A nanobody of 116 residues is modelled against a helix-turn-helix protein from Rudaeicoccus suwonensis, a member of a broad class best known for binding DNA. Residues are numbered sequentially along each chain shown.

Target sequence: MNTQNENPPHSNTCDNSTPPGSTSAKRGVVRGHVVTAVGVLRDRLAEPWTLNGLAEEVHLSRSQLKRAFVTTVGMSPMAYLRQMRLRRLAKLLATTDLSVAEAARQAGWTDPDYASRCFHADYGVTPSEYRRQQTTPPLG

Starting nanobody sequence: QVQLQESGGGLVQAGGSLRLSCVASGRTSGLYNSVWFRQAPGKERKFVAAIHGSDTDYAESVKGRFTISRDNAKNTVHLQMNSLKPEDTAVYYCHSFNVDTFRDYWGKGTQVTVSS

Predicted complex (target, then binder):
Amino acid sequence: MNTQNENPPHSNTCDNSTPPGSTSAKRGVVRGHVVTAVGVLRDRLAEPWTLNGLAEEVHLSRSQLKRAFVTTVGMSPMAYLRQMRLRRLAKLLATTDLSVAEAARQAGWTDPDYASRCFHADYGVTPSEYRRQQTTPPLG
Amino acid sequence: QVQLQESGGGLVQAGGSLRLSCVASGRTSGLYNSVWFRQAPGKERKFVAAIHGSDTDYAESVKGRFTISRDNAKNTVHLQMNSLKPEDTAVYYCHSFNVDTFRDYWGKGTQVTVSS
């Protein structure tokens, strides 16, 4: 129902992403696939996921899973996973003493050098630079 | 509570340009993953352009004409729309989400009307 989906603070909390002006039940189902897949990835982020493996895990075809992500969030499932891992890496760098390589492995990267390149491309600084920025308090 | 507010819509002649803005407010730095969608009257909402971290992507119908960008200092995402066509007429919606929790937010939309 449109009214249940228009405003996250006023609607069912599990469906706060329903777009304005839409009542399509198919859109709710497609979004539900993304919610399920993200939950699986969040719980098992470091596993060696492939598109095929994730699709099998959530009982969808590769095409269904890819379409669900693209139509809901505008990115592929594997691009989404990469983002989740980069954010986990950033958190580990800011909150632990793990080496960059160990933090990358805990975030799910098998190749720490590749992880560092992806991090730099996305965050604009290397993992080591990022860590220094988080531990150097600003002087005001 | 993230709130998204679009601006920059309006009436423009075919071949013209508009620049849409989406400003996020609230307690999150909520535009790292942002998408523009559009919805023409009586049609389903369709993907237009996305910026996810440093990556951008575009619907084929707008490639080369539209550019998405983010200004982190102003917590704003822009959609520069050039060479506009009547078929670009739609309400344009800004969408952003937290990748870890998949909590997402929508703006109320801004109308773009391209006259021939």

Structures and outcomes alike are computed; no measured affinity stands behind them.

The starting design sits across several target helices and the loop around G74 and M75, using all three binding loops (CDRs) and some framework. In CDR3, F102 lies among R31, V34, V35, V38, T72 and V73, while V99 packs against Y80, Q83 and R87. Two CDR3 acids form salt bridges, D100 with R87 and D104 with R31. In CDR1, Y32 contacts Q83 and D122. In CDR2, H52 and S54 hydrogen-bond to target backbone. The framework residues R45 and W106 rest on P19.

The first mutant carries Y32V in CDR1 and S54V and D55G in CDR2. Y32 packs on Q83 and D122 and hydrogen-bonds to D122; the S54 side chain bonds to the backbone of A121; D55 has no steady contact. Probably, Y32V+S54V+D55G leaves the binder holding the target far less tightly. The model gives no reliable placement, so new contacts cannot be read. Valine cannot replace the side-chain hydrogen bonds of Y32 or S54, which may contribute.

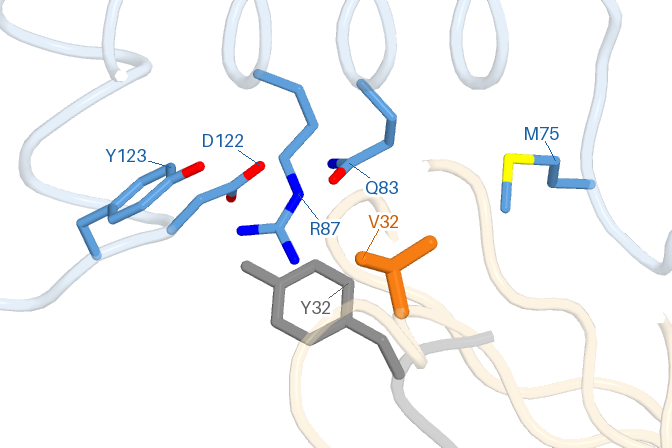
Close-up of Y32V, with the old side chain in gray, the new one in orange and target residues M75, Q83, R87, D122 and Y123 in blue. In every panel, a dashed line is a polar contact in that particular model; the discussion ignores those that don't recur across predictions.

The next mutant combines Y32K with N98D and R103T in CDR3. Y32 has the contacts just described, N98 only grazes Y80 and R87, and R103 touches nothing steadily. The predicted outcome of Y32K+N98D+R103T is a gain in binding to the target. K32 now forms a salt bridge with D122 and D98 one with R87, and F97 also reaches M75. The likely reason is the pairing of opposite charges at both sites. All three edits carry forward into the parent sequence.

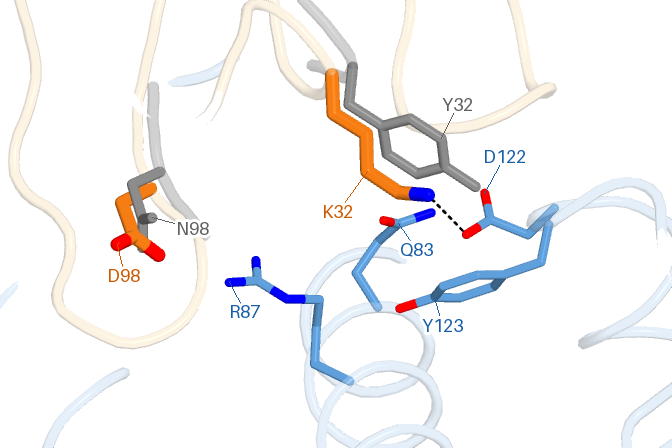
Close-up of Y32K and N98D beside target residues Q83, R87, D122 and Y123.

D55L, V99W, T101W and D104N are then made together. In the parent sequence, D55 forms a salt bridge with R82 and D104 one with R31; V99 packs on Y80, Q83, M84 and R87 and hydrogen-bonds to Y80 through its backbone; T101 lies loosely near R42. Versus the parent sequence, this mutant is predicted to bind far worse. No trustworthy pose emerges. Two acids that pair with arginines are gone, a plausible cause, but the bulky tryptophans may matter as much.

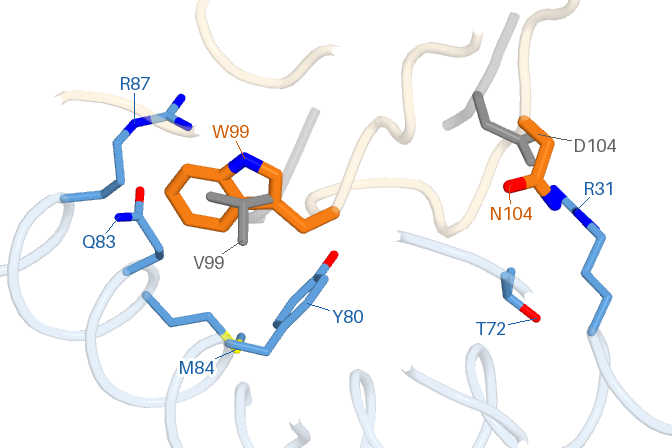
Close-up of V99W and D104N, laid onto the earlier pose, with target residues R31, T72, Y80, Q83, M84 and R87.

Another mutant carries K32F, D55Q, F97Y and D104Y. Three of the old residues form salt bridges: K32 with D122, D55 with R82 and D104 with R31. F97 packs on V73, M75 and Y80. Judged against the parent sequence, the combination is predicted to confer much diminished binding. Its placement is too uncertain to interpret. Three charged side chains become neutral at once, which probably costs more than the added aromatic surface returns.

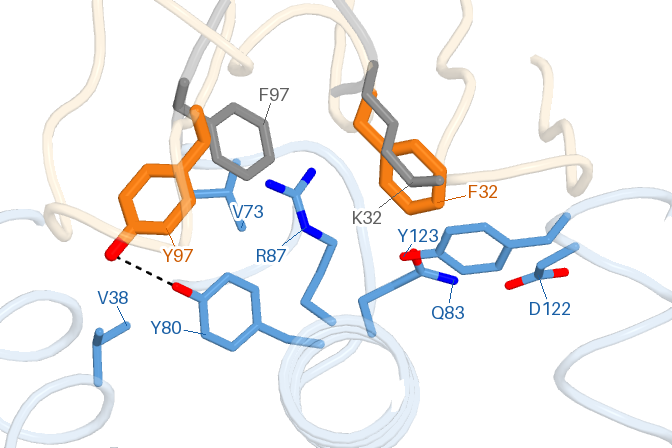
Close-up of F97Y and K32F, with target residues V38, V73, Y80, Q83, R87, D122 and Y123.

F97I, D100L and D104H change CDR3 alone. F97 packs on V73, M75 and Y80; D100 pairs with R87 and hydrogen-bonds to R42 through its backbone; D104 pairs with R31. In the F97I+D100L+D104H mutant, the modelled bond with the target is about as strong as in the parent sequence. The pose shifts. I97 keeps V73 and Y80, L100 packs on M84 and R87 while keeping its backbone bond, and H104 packs on S17 and R31 and hydrogen-bonds to R31. New contacts from N33 and H52 to Q83 may offset the lost salt bridges. The parent sequence stays unchanged.

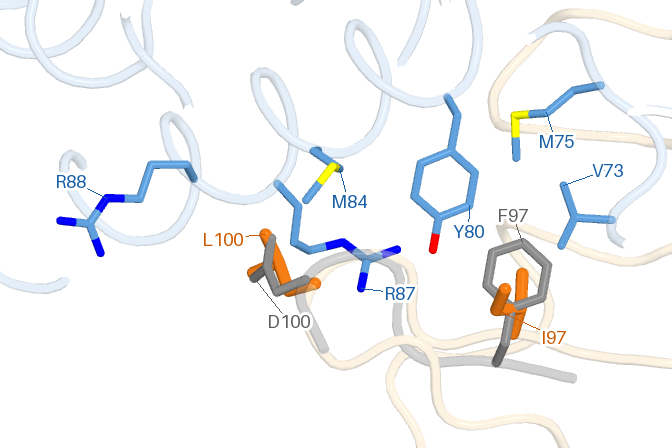
Close-up of D100L and F97I, with target residues V73, M75, Y80, M84, R87 and R88.

G30W and K32N in CDR1 are now joined by D104H. G30 has no steady contact, while K32 and D104 hold their salt bridges with D122 and R31. Probably, G30W+K32N+D104H leaves the binder holding the target far less tightly. The predicted pose is unreliable. Both K32 and D104 lose their full charges, a likely contributor, although the edits cannot be separated.

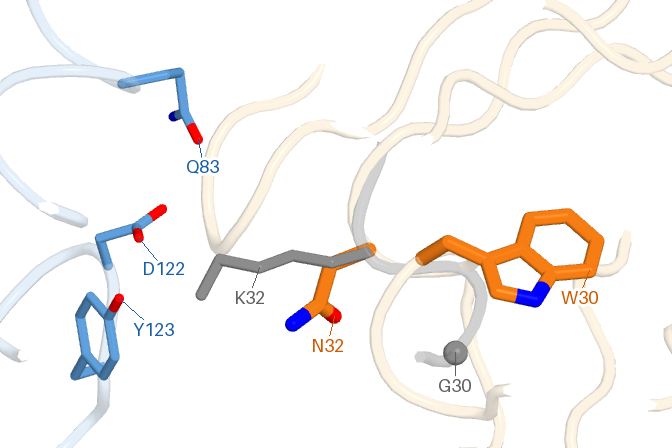
Close-up of K32N and G30W, laid onto the earlier pose, with target residues Q83, D122 and Y123.

S54G is combined with D100L and D104H. S54 packs on D122 and hydrogen-bonds around A121 and D122 through both side chain and backbone; D100 and D104 pair with R87 and R31. The predicted outcome of S54G+D100L+D104H is a large loss of binding to the target. No dependable pose remains. D100L and D104H are tolerated alongside F97I, so the missing serine hydroxyl is a suspect, but the absence of F97I could also matter.

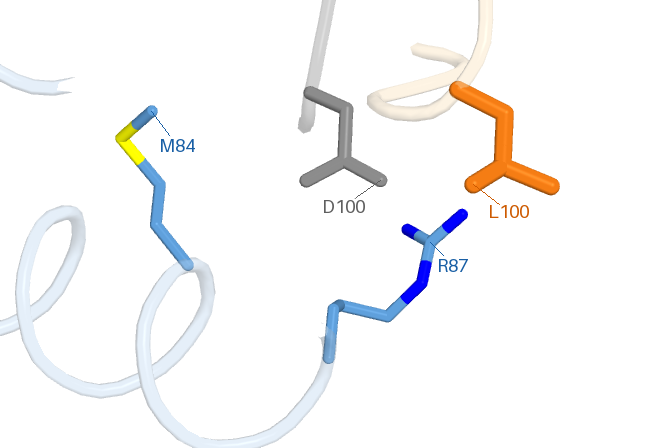
Close-up of D100L, laid onto the earlier pose, with target residues M84 and R87.

G30W, D55E, F97I and D100L form the following mutant. G30 makes no steady contact, D55 pairs with R82, F97 packs on V73, M75 and Y80, and D100 pairs with R87. Versus the parent sequence, this mutant is predicted to bind better. E55 keeps the salt bridge to R82, I97 keeps V73 and Y80, and L100 packs on M84 and R87. N33 and H52 gain contacts with Q83, while W30 itself has no steady contact. Added greasy packing beside a retained acid at 55 may explain the gain. All four edits enter the parent sequence.

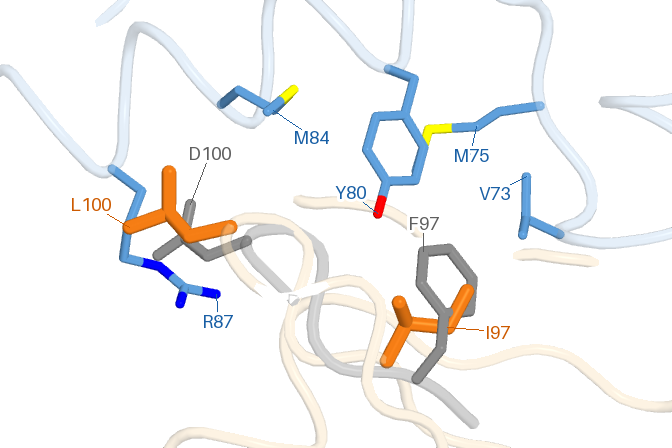
Close-up of D100L and F97I, with target residues V73, M75, Y80, M84 and R87.

K32N, S34F and D104H are placed on this background. K32 pairs with D122 and packs on Y123, S34 has no steady contact, and D104 pairs with R31. Judged against the parent sequence, K32N+S34F+D104H is predicted to confer improved binding. The pose shifts: N32 hydrogen-bonds to Q83 and packs on Y123, and W30 now packs on R87 and bonds to Y123 through its backbone. F34 still lacks steady contact, and H104 lies only loosely near R31. The new W30 contacts may outweigh the lost charge pairs. These edits are carried forward.

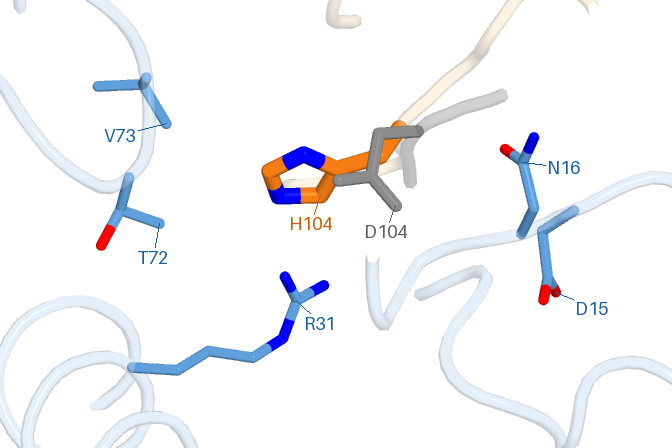
Close-up of D104H, with target residues D15, N16, R31, T72 and V73.

W30G, T101S and H104D come next. W30 holds R87 and Y123; T101 lies near R42, and H104 near N5, R31, T72 and V73, neither firmly. In the W30G+T101S+H104D mutant, the predicted bond with the target is far weaker than in the parent sequence. D104 regains its salt bridge with R31, but G30 has only loose contacts, and packing by I97 on Y80, L100 on R88 and W106 on P19 disappears. Loss of the large aromatic side chain at 30 is a likely factor.

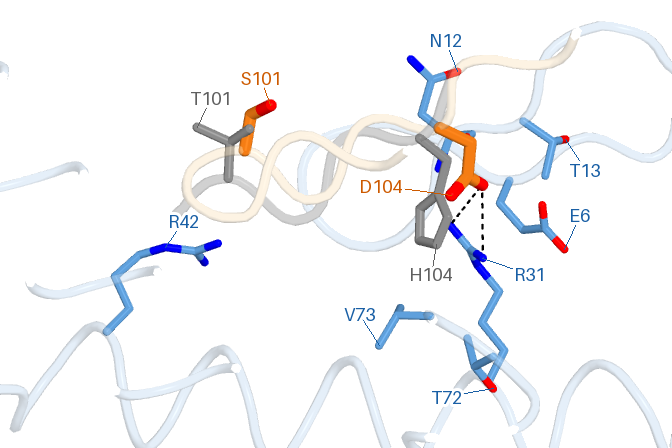
Close-up of H104D and T101S, with target residues E6, N12, T13, R31, R42, T72 and V73.

S29Y, W30M and V99Y are tested together. S29 only skims Y123, Y130 and Q134; W30 holds R87 and Y123; V99 packs on Y80, Q83, M84 and R87. Probably, S29Y+W30M+V99Y leaves the binder holding the target far less tightly. The binder adopts a different pose. Y29 packs on K91, A94 and T95 and bonds to Y130 through its backbone, while M30 keeps only loose contacts. Y99 retains its backbone bond to Y80 but not its packing on R87. The larger side chain at 99 may fit poorly.

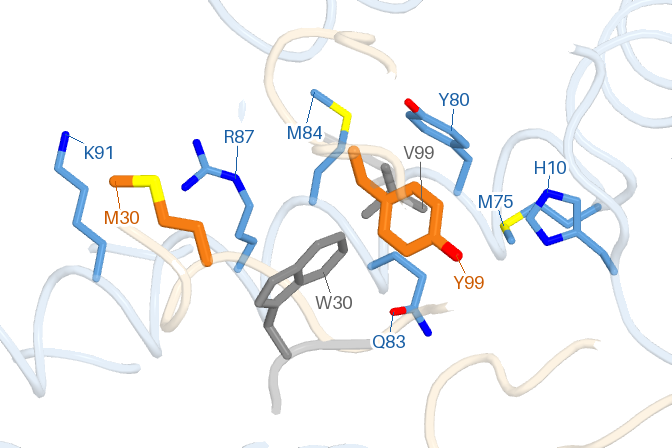
Close-up of V99Y and W30M, with target residues H10, M75, Y80, Q83, M84, R87 and K91.

The next set is W30G, N32K, T101D and H104E. W30 contacts R87 and Y123, and N32 contacts Q83 and Y123; T101 and H104 make only loose contacts. The predicted outcome of this set is a large loss of binding to the target. The new contacts cannot be read with any assurance. Removing the tryptophan's bulk is a plausible cause, shared with three other changes.

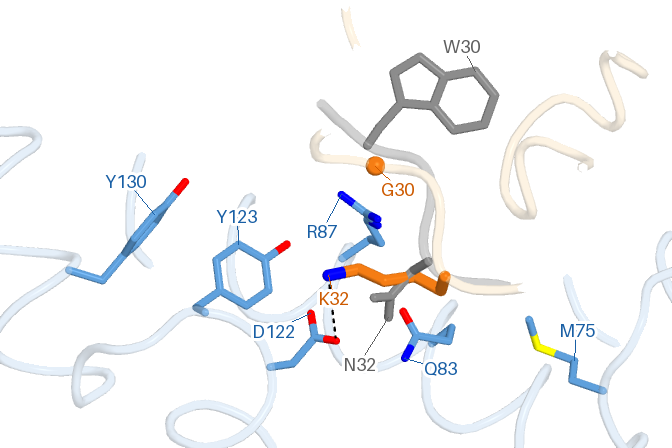
Close-up of N32K and W30G, with target residues M75, Q83, R87, D122, Y123 and Y130.

N32K returns with N33L, T101Y and H104D. N32 hydrogen-bonds to Q83 and packs on Y123; N33 packs on M75 and Q83 and also hydrogen-bonds to Q83. T101 and H104 are loosely placed. Versus the parent sequence, this mutant is predicted to bind far worse. The model settles on no credible pose. Leucine at 33 cannot make a side-chain hydrogen bond to Q83, which may contribute.

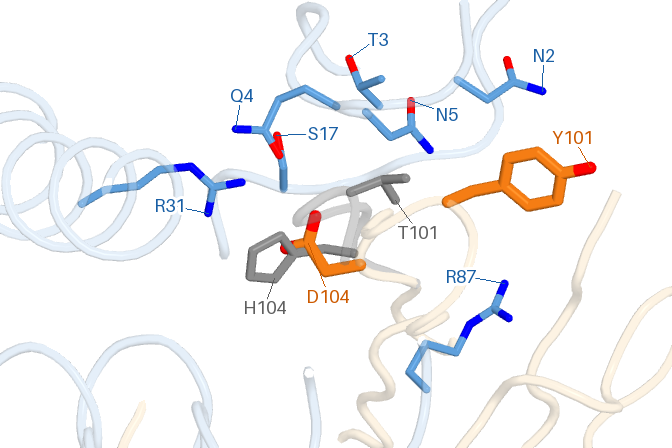
Close-up of H104D and T101Y, laid onto the earlier pose, with target residues N2, T3, Q4, N5, S17, R31 and R87.

G53L in CDR2 is paired with T103E and H104L. G53 only brushes Q83 and D122, T103 has no steady contact, and H104 is loosely placed. Judged against the parent sequence, G53L+T103E+H104L is predicted to confer much diminished binding. L53 packs on R82, Q83, L86 and D122, yet the pose shifts and contacts from N33 to Q83, R45 to P19 and the S54 backbone to D122 are lost. Leucine's bulk may displace neighbouring contacts.

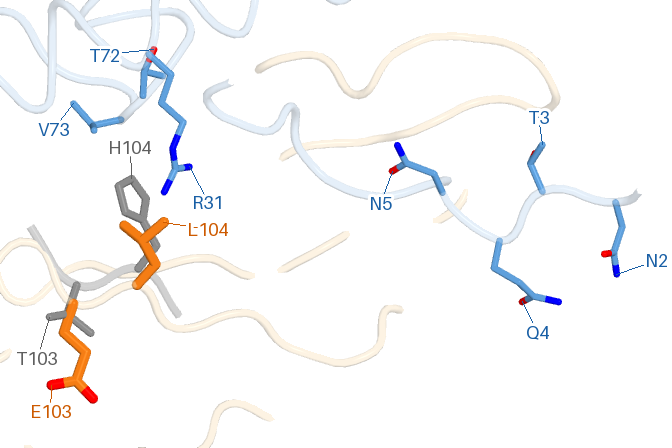
Close-up of H104L and T103E, with target residues N2, T3, Q4, N5, R31, T72 and V73.

G53S, D98T and V99R follow. G53 makes light contact, D98 pairs with R87, and V99 packs on Y80, Q83, M84 and R87. In the G53S+D98T+V99R mutant, the modelled bond with the target is far weaker than in the parent sequence. No firm pose is available. Losing the acid at 98 while placing a positive charge at 99, near R87, is a likely problem.

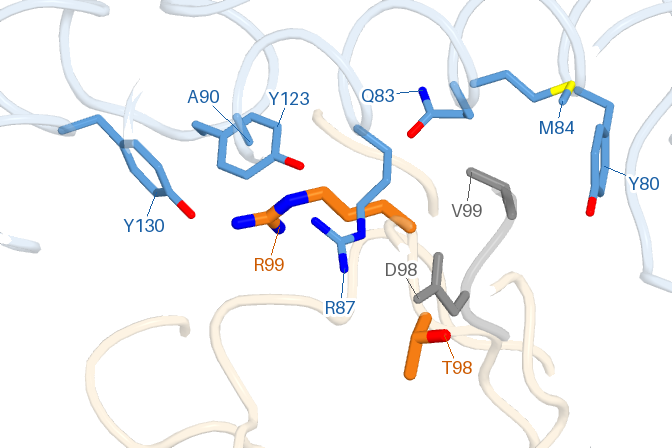
Close-up of V99R and D98T, laid onto the earlier pose, with target residues Y80, Q83, M84, R87, A90, Y123 and Y130.

N33R, D98Y and T103I make up another mutant. N33 contacts M75 and Q83, D98 pairs with R87, and T103 has no steady contact. Probably, N33R+D98Y+T103I leaves the binder holding the target far less tightly. Its position on the target is unresolved. Tyrosine cannot supply the negative charge of D98, a possible reason, though N33R may also contribute.

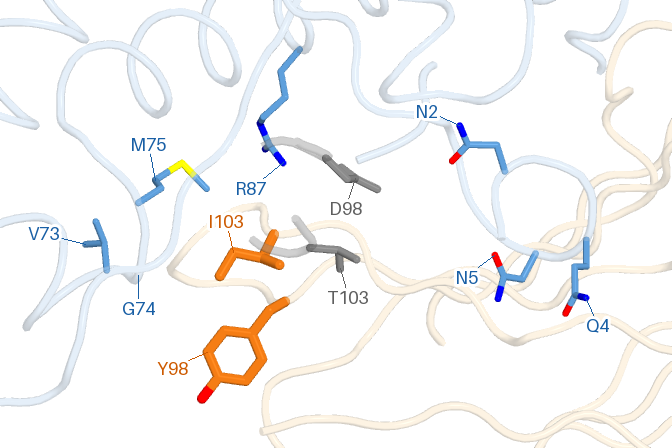
Close-up of T103I and D98Y, with target residues N2, Q4, N5, V73, G74, M75 and R87.

G53N and T103R accompany L100D. G53 brushes Q83 and D122, L100 packs on R87 and R88 and bonds to R42 through its backbone, and T103 makes no steady contact. The predicted outcome of G53N+L100D+T103R is a large loss of binding to the target. D100 regains the salt bridge with R87, but the pose shifts, and N33 loses Q83 while F47 loses G74. The restored charge pair evidently does not compensate in the model; the contacts do not isolate a cause.

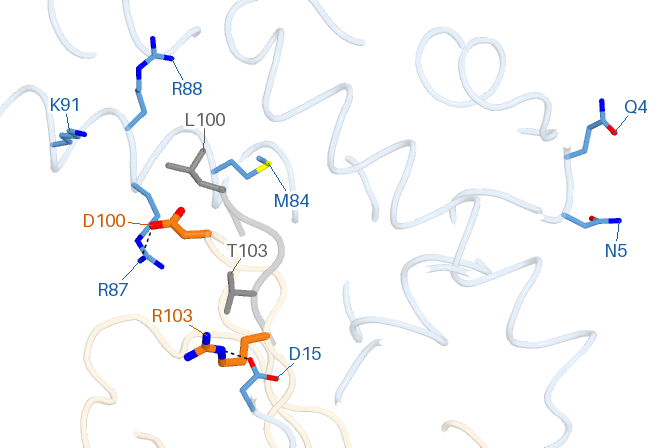
Close-up of L100D and T103R, with target residues Q4, N5, D15, M84, R87, R88 and K91.

S29I, L100D and T103E form one more mutant. S29 has only light contacts, L100 packs on R87 and R88, and T103 remains without steady contact. Versus the parent sequence, this mutant is predicted to bind far worse. D100 pairs with K91 and F102 gains Y80, but N33 loses Q83, W106 loses P19 and the W30 backbone bond to Y123 disappears. Those losses may outweigh the new charge pair.

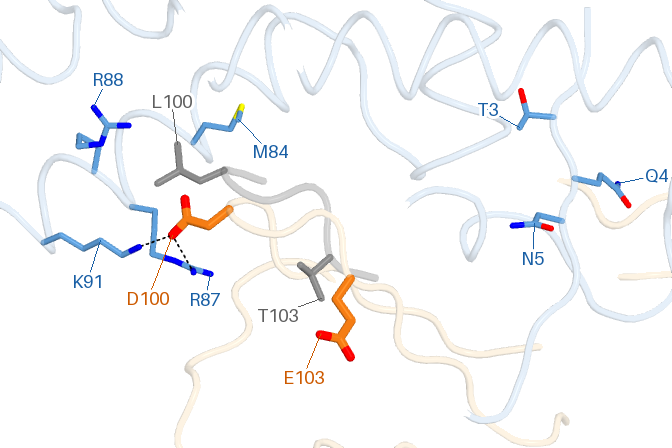
Close-up of L100D and T103E, with target residues T3, Q4, N5, M84, R87, R88 and K91.

The best design overall is therefore the K32N+S34F+D104H mutant, predicted to bind far better than the starting sequence.

Final nanobody sequence: QVQLQESGGGLVQAGGSLRLSCVASGRTSWLNNFVWFRQAPGKERKFVAAIHGSETDYAESVKGRFTISRDNAKNTVHLQMNSLKPEDTAVYYCHSIDVLTFTHYWGKGTQVTVSS

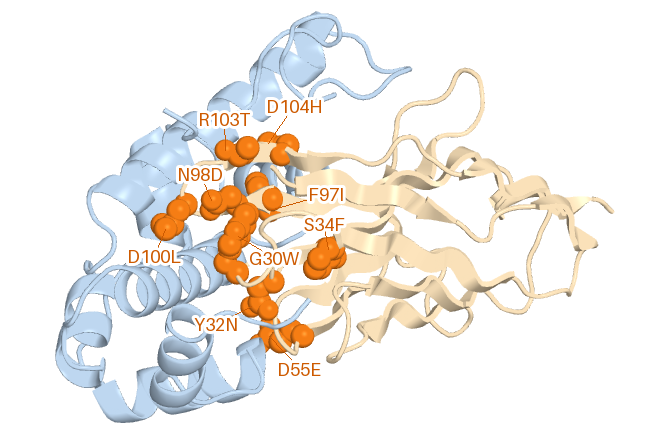
The whole final complex, with the target in pale blue, the binder in pale orange and the side chains that differ from the start as orange spheres.

For this target, the predictions favor a greasy CDR3 core. F102 sits among R31, V34, V35, V38 and V73, I97 packs on V73 and Y80, and V99 covers Y80, Q83, M84 and R87. Tryptophan, tyrosine and arginine at 99 all accompany large losses, so a small greasy residue is the safer choice there. At 100, leucine suits the final background, and both returns to aspartate fare badly despite new salt bridges.

Charge helps where it has a partner: D98 faces R87, and an acid at 55 can pair with R82. Position 104 depends on context, since histidine appears in losing, neutral and winning combinations. Position 32 does too: lysine and asparagine each occur in both gains and losses.

In CDR1, the final design favors tryptophan at 30 and polar asparagine at 32 and 33, reaching R87, Y123, M75 and Q83. In CDR2, serine at 54 is worth keeping, as both valine and glycine accompany large losses, and so is glycine at 53, where no replacement helps. Most edits arrive in groups, so these are preferences rather than proven single-residue effects. The chief caution is against trading an established network for one extra contact.